# Recognition of the chaperone NapD by a minibinder

The target is the chaperone NapD from Desulfuromonadia.

Target sequence: MPVSGVVITCVDGCAQDVAQRIAAFDGVEVHGVLPDGQIVAVLEADTVDGEVQMFAGFHEVEGVVAVRLAYHHFDDTEQLPS

Starting minibinder: GIILTVTIRELKGGRTRFSLTEQTDEGPRELMSMEQPASERERRRFRNMLIRLANNYKDKLSKEGNVKIVVKEIPPPQ

The two are predicted to dock like this:
Amino acid sequence: MPVSGVVITCVDGCAQDVAQRIAAFDGVEVHGVLPDGQIVAVLEADTVDGEVQMFAGFHEVEGVVAVRLAYHHFDDTEQLPS
Amino acid sequence: GIILTVTIRELKGGRTRFSLTEQTDEGPRELMSMEQPASERERRRFRNMLIRLANNYKDKLSKEGNVKIVVKEIPPPQ
């Protein structure tokens, strides 16, 4: 199950509204809104395709400017030793 | 037309910068970015993820082929 830490940049004055809309996405936890208006969230999806659709959905939210991934973990740990 | 560019730039010290950029009338607009250490496998997987994201954007921005997706892979400096 892929997991991403994201920082979302918003149009000035939109951070609280954007954060509420982002928190409504299934699998998203908003951890905070910084004083400069950046939104910190963690997202988890069942598949990479689900994660991609979620990222695309973030950009449909009015006021979202950019999404920066602070980290990303692919849930693909079946690599055997050697 | 609209150009969406996926860039994978290998940096000094084993770091890689990934970005998805939309070319607009006001210049490039960076929709998504990440910079972290990345293995060759992680670079491939991020590239593929960003291409999939770009395709989702293309479908929403255009109902026909006026949107072009470009992939750039920039090797590390010598």

Every structure and binding outcome here comes from prediction, not measurement.

## The strand edge and the early helix

The first mutant carries R29K in the binder's third strand, where Arg29 makes no lasting contact with the target. Incorporating R29K is predicted to leave affinity about the same, so the starting design remains the running best. Lys29 finds no steady partner either, which probably explains why exchanging these positive side chains matters little.

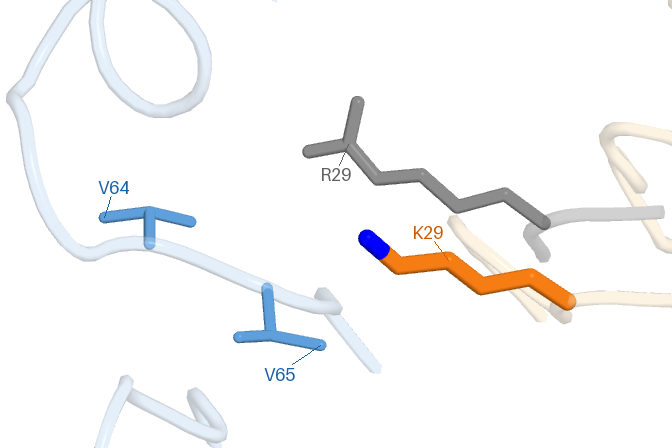
R29K, with the old side chain in gray, the new one in orange, and target Val64 and Val65 in blue. Throughout, dashed lines are the polar contacts of just the one model drawn; the text counts only contacts that most of the models share.

F46N replaces a ring on the binder's helix that rests against target His72 and Phe74. Due to F46N, the modelled interaction is undermined, and the substitution is dropped. The mutant cannot be placed reliably on the target. A small polar amide is presumably a poor partner for two aromatic rings.

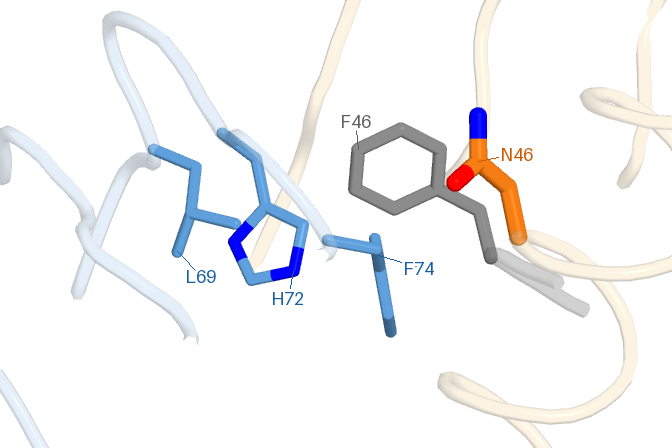
F46N beside target Leu69, His72 and Phe74.

R45E reverses the charge of neighboring Arg45, which lies against target Phe74 and Asp76 and forms a salt bridge with the latter. The substitution is likely neutral for predicted binding and is not adopted. Glu45 loses the bridge but touches target Phe74 and Leu80, and this packing may offset the loss.

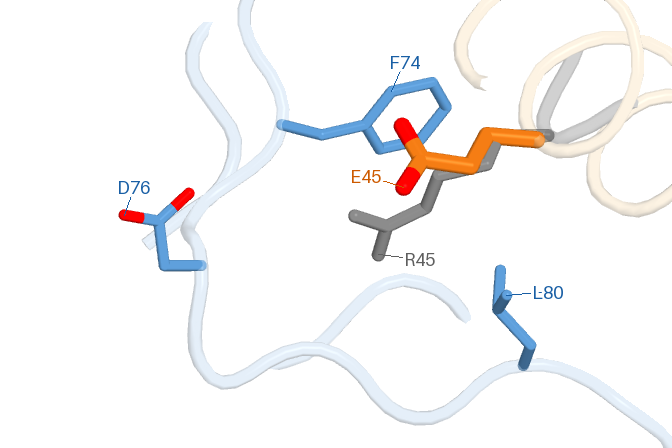
R45E with target Phe74, Asp76 and Leu80.

## The helix face and the paired strand

The next mutant combines M49A, L53V and K60H along the helix. Met49 contacts target Val48 and His72, Leu53 meets target Val52, Phe55 and Ala56, and Lys60 forms a salt bridge with target Glu60. Relative to the running best, the trio makes the predicted interaction far weaker, and it is discarded. No dependable binding mode emerges. Shrinking two nonpolar side chains while removing a full charge could cost both packing and attraction, but the effects cannot be separated.

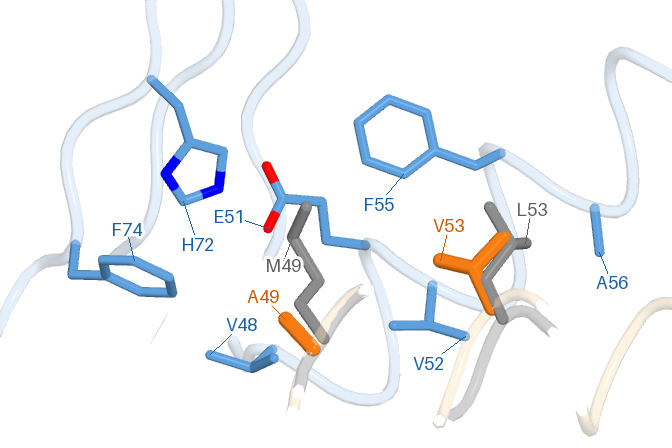
M49A and L53V, laid onto the earlier design's pose, near target Val48, Val52, Phe55, Ala56 and His72.

S33G removes the side chain of Ser33, whose backbone hydrogen-bonds to the backbones of target Val67 and Leu69. This mutant's computed affinity is lower than that of the running best, so serine stays. Its position on the target is uncertain. Glycine can make the same backbone bonds, but its flexibility probably makes the extended strand harder to hold in shape.

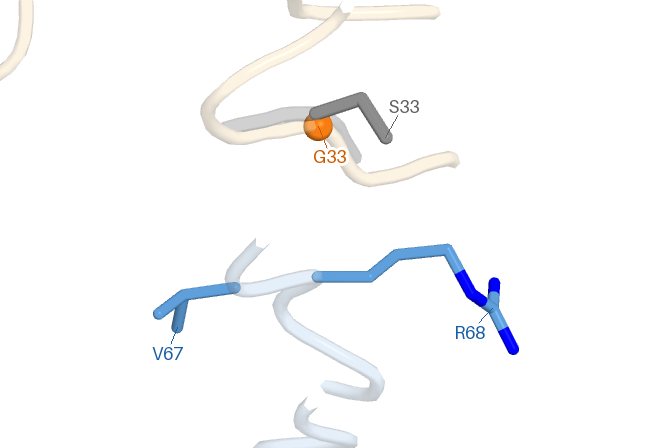
S33G opposite target Val67 and Arg68.

R29D and E30D alter the same strand, where Arg29 has no stable partner and Glu30 only grazes target Val65 and Ala66. Predicted affinity is diminished versus the running best, and the pair is set aside. There is no trustworthy complex whose contacts could explain this, although aspartate generally suits strands poorly and two in a row may compound the problem.

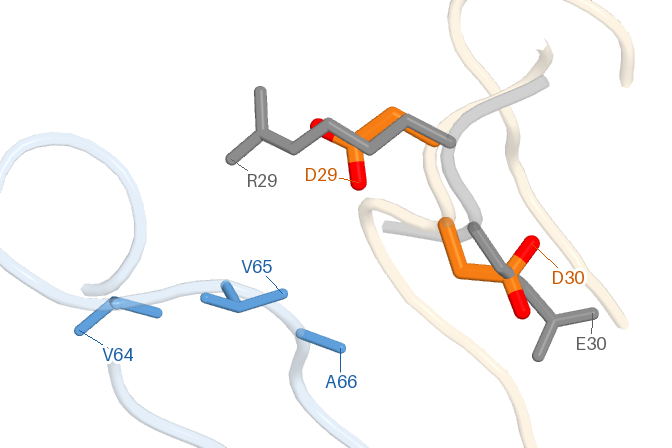
R29D and E30D near target Val64, Val65 and Ala66.

E30R, L31M and Y57R span strand and helix. Next to the lightly engaged Glu30, binder Leu31 leans on target His59 and makes backbone hydrogen bonds to it and to target Val67. Binder Tyr57 touches the same histidine. Incorporating all three is expected to reduce affinity sharply, and none is kept. The bound arrangement is unresolved. Disturbed packing around target His59 is plausible, but no single substitution can be blamed.

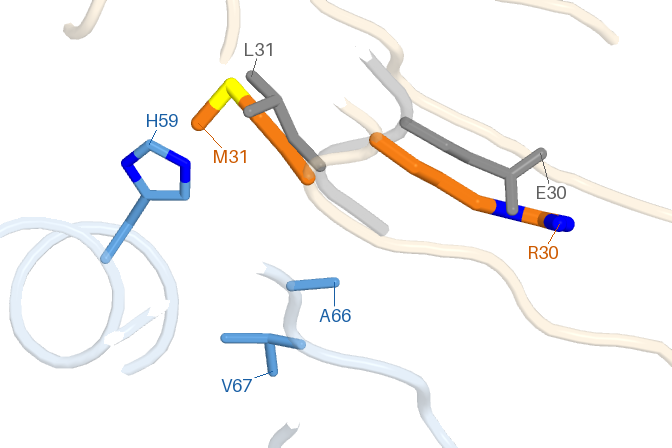
E30R and L31M with target His59, Ala66 and Val67.

R52P changes a mid-helix arginine that forms a salt bridge with target Asp49 and lies against target Val52. Due to R52P, the predicted interaction is severely undermined, and the running best stands. The mutant has no well-defined placement. Proline cannot form the bridge and lacks the backbone hydrogen that a helix uses, so it probably distorts the binding face as well.

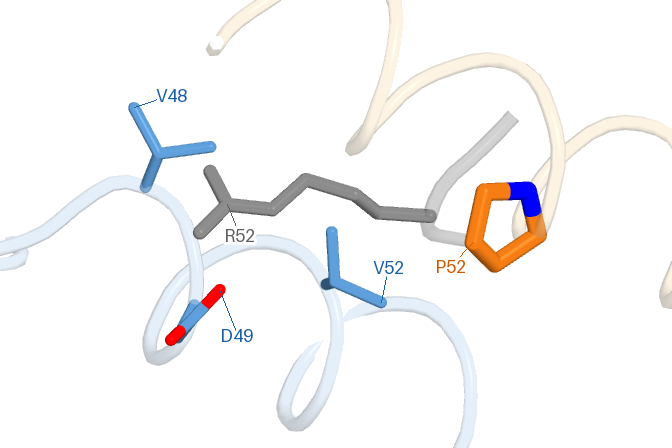
R52P facing target Val48, Asp49 and Val52.

## The nonpolar surface and its border

M32L and N56V come together. On the strand, Met32 contacts target Phe55, Val67 and Leu69, while on the helix Asn56 touches target Ala56. Relative to the running best, the pair is predicted to be beneficial for binding, and both are carried forward. Leu32 keeps the methionine's partners, and Val56 reaches target Gln53 as well as Ala56. A less flexible leucine and a nonpolar valine may each suit this largely hydrophobic surface, though neither is tested alone.

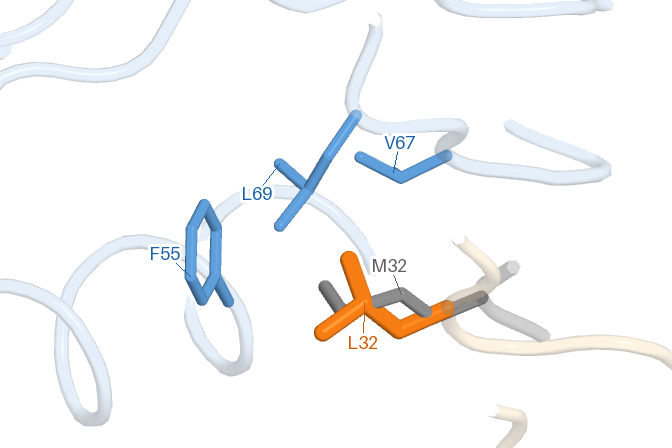
M32L against target Phe55, Val67 and Leu69.

F46M returns to the binder ring that contacts target His72 and Phe74. Relative to the running best, F46M makes the modelled interaction stronger, and this mutant takes its place. Met46 keeps both partners. Elsewhere, binder Gln36 gains a hydrogen bond to the backbone of target His72 and binder Met49 reaches target Val52, while binder Leu32 and Val56 lose touch with target Val67 and Gln53, respectively. Taken with F46N, this suggests that the site needs nonpolar bulk and that a flexible chain lets its neighbors settle better than a ring does.

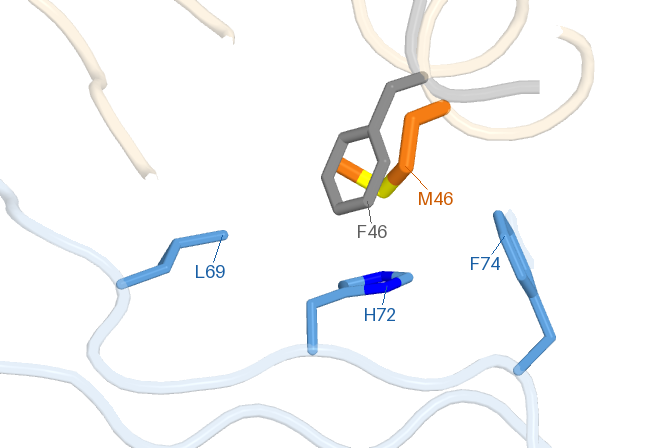
F46M beside target Leu69, His72 and Phe74.

R52L places leucine where arginine pairs with target Asp49 and touches target Val52. Computed affinity for this mutant is far lower than for the running best, so arginine stays. Leu52 still meets target Val52, but the salt bridge is gone. Because leucine, unlike proline, is comfortable in a helix, the result points to the charge pair itself as important.

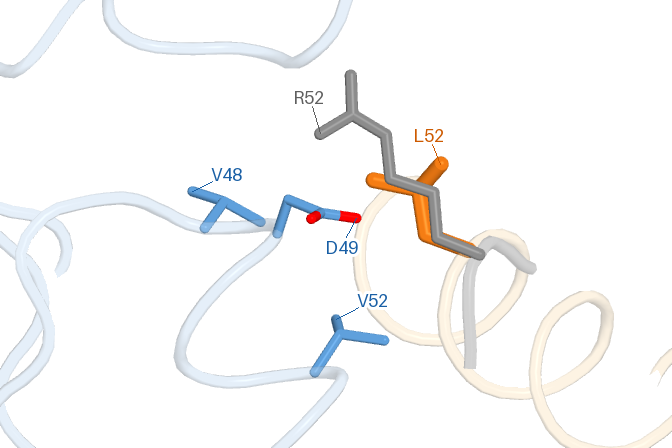
R52L facing target Val48, Asp49 and Val52.

M34L, N55E and Y57L form the next mutant. Strand residue Met34 contacts target Leu69 and His72. On the helix, Asn55 has no regular partner, and Tyr57 now touches target Ala56 and His59. Predicted affinity is greatly improved, and this mutant becomes the running best. Leu34 adds target Tyr71 to its contacts, Glu55 remains unengaged, and Leu57 keeps only target Ala56. Binder Met49 also gains target Glu51. A closer fit of Leu34 along the target strand may contribute, but the gain belongs to the three together.

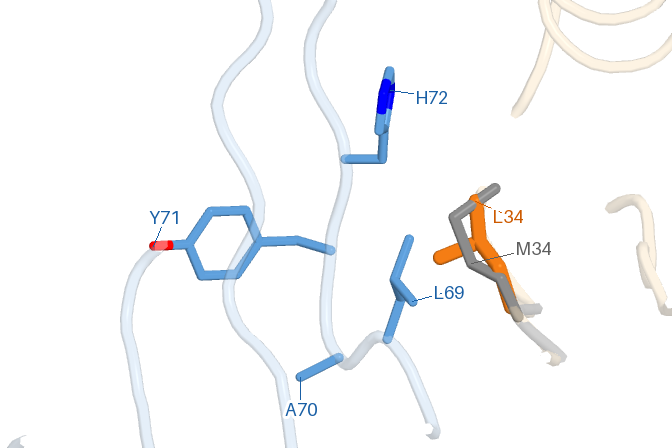
M34L alongside target Leu69, Ala70, Tyr71 and His72.

## The polar rim and the strand side chains

Q36L, R45L and K60F make three polar binder positions nonpolar. Gln36 hydrogen-bonds to the backbone of target His72, Arg45 touches target Phe74 and pairs with Asp76, and Lys60 pairs with target Glu60. Incorporating the set is predicted to reduce affinity greatly, and it is rejected. No convincing complex is obtained. None of the new side chains can make those polar bonds, which is a likely cause, though their shares are unknown.

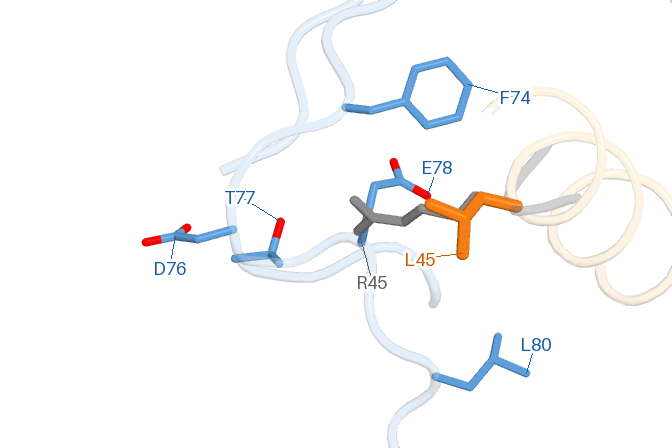
R45L near target Phe74, Asp76, Glu78 and Leu80.

L34M, E64T and N66P restore methionine where Leu34 contacts target Leu69, Tyr71 and His72, and change a helix and a loop position that lack persistent target contacts. Due to these substitutions, the computed interaction is undermined, and they are not retained. Met34 loses target Tyr71, consistent with a preference for leucine, but the other two substitutions could also unsettle the binder's fold.

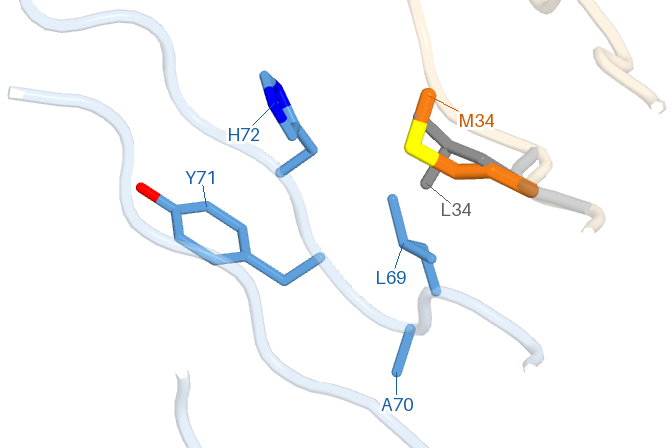
L34M alongside target Leu69, Ala70, Tyr71 and His72.

S33W puts a large ring on the residue whose backbone pairs with target Val67 and Leu69. Relative to the running best, it is expected to be highly detrimental to binding, and serine is kept. Trp33 preserves the pairing and adds contact with target Arg68. Binder Leu32 regains target Val67, while binder Met49 loses target Glu51. These contacts do not explain so large a drop, and they show that touching more of the target need not help.

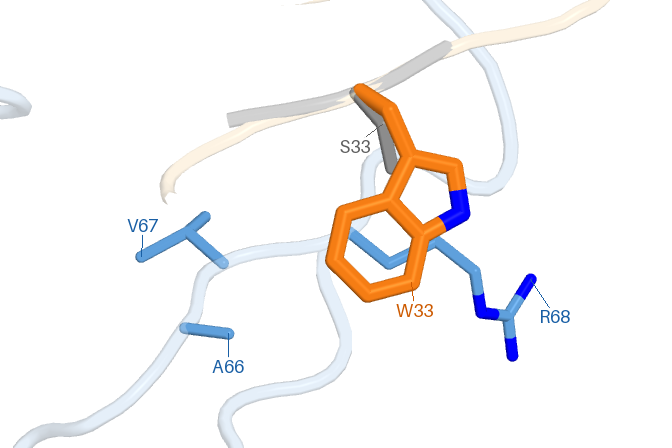
S33W opposite target Ala66, Val67 and Arg68.

L31D introduces an acid where Leu31 rests on target His59 and bonds through its backbone to target His59 and Val67. Relative to the running best, L31D makes the predicted interaction much weaker, and it is dropped. Asp31 keeps the histidine contacts but loses the backbone bond to target Val67, and binder Met49 parts from target Glu51. A short, charged side chain probably loosens this end of the strand pairing.

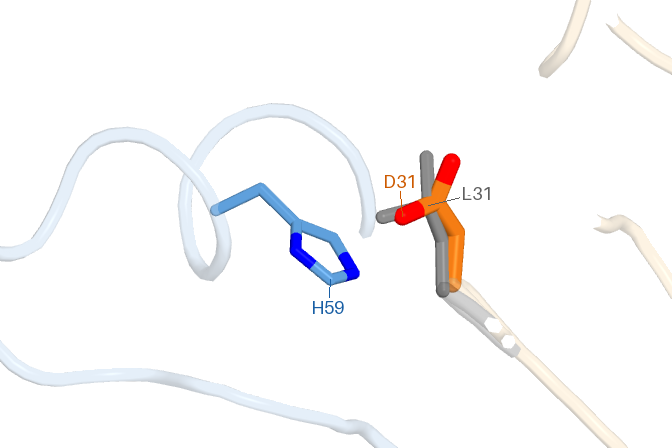
L31D next to target His59.

R45I replaces the arginine that lies on target Phe74 and bridges to Asp76. The mutant's modelled affinity is far lower than that of the running best, and it is not adopted. Ile45 touches target Phe74, Glu78 and Leu80 but makes no bridge, while binder Glu42 and Met49 gain target Phe74 and His72, respectively. The missing bridge is an incomplete explanation, since R45E loses it without evident cost in the starting design. This site may prefer a long polar side chain to a branched nonpolar one, or the bridge may matter more after the intervening substitutions.

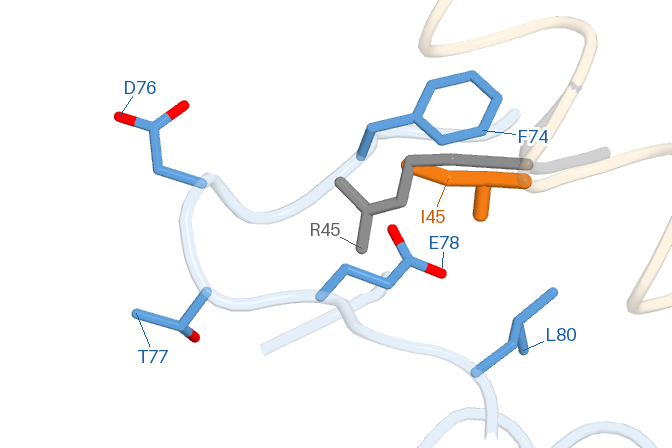
R45I near target Phe74, Asp76, Glu78 and Leu80.

## The interface as a whole

The best design carries M32L, M34L, F46M, N55E, N56V and Y57L. It is predicted to bind far better than the starting design, and its interface is modelled with confidence.

Final sequence: GIILTVTIRELKGGRTRFSLTEQTDEGPRELLSLEQPASERERRRMRNMLIRLAEVLKDKLSKEGNVKIVVKEIPPPQ

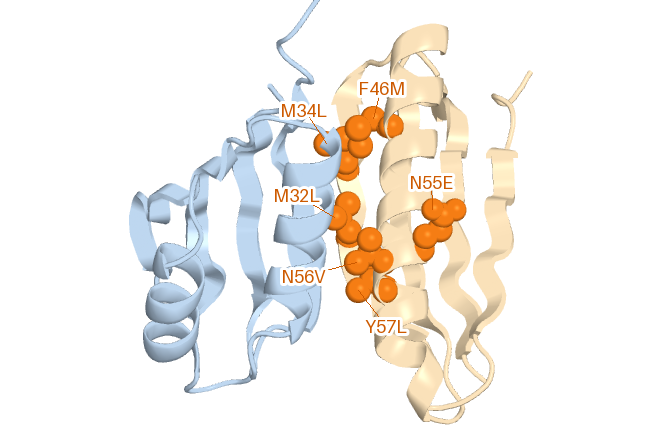
The final complex, with the target in pale blue, the binder in pale orange, and side chains that differ from the start as orange spheres.

The predictions favor a binder that pairs a strand with target Val67 and Leu69 through the backbones of positions 31 and 33. Leucine at 31 is preferred to aspartate, and serine at 33 to either glycine or tryptophan. Leucines at 32 and 34, each introduced alongside other substitutions, cover target Phe55, Leu69, Tyr71 and His72.

On the helix, they favor a nonpolar face. Binder Met46 meets target His72 and Phe74, while binder Met49 and Leu53, flanked by Val56 and Leu57, cover the target helix around Val52, Phe55 and Ala56. Polar bonds border this face. The best supported joins binder Arg52 to target Asp49. Binder Arg45, Lys60 and Gln36 engage target Asp76, Glu60 and the His72 backbone, respectively, although the value of each of these bonds is less certain.

The predictions argue against proline in the middle of the helix, aspartates at the start of the paired strand, a small polar residue at 46, and nonpolar replacements for the arginines at 45 and 52.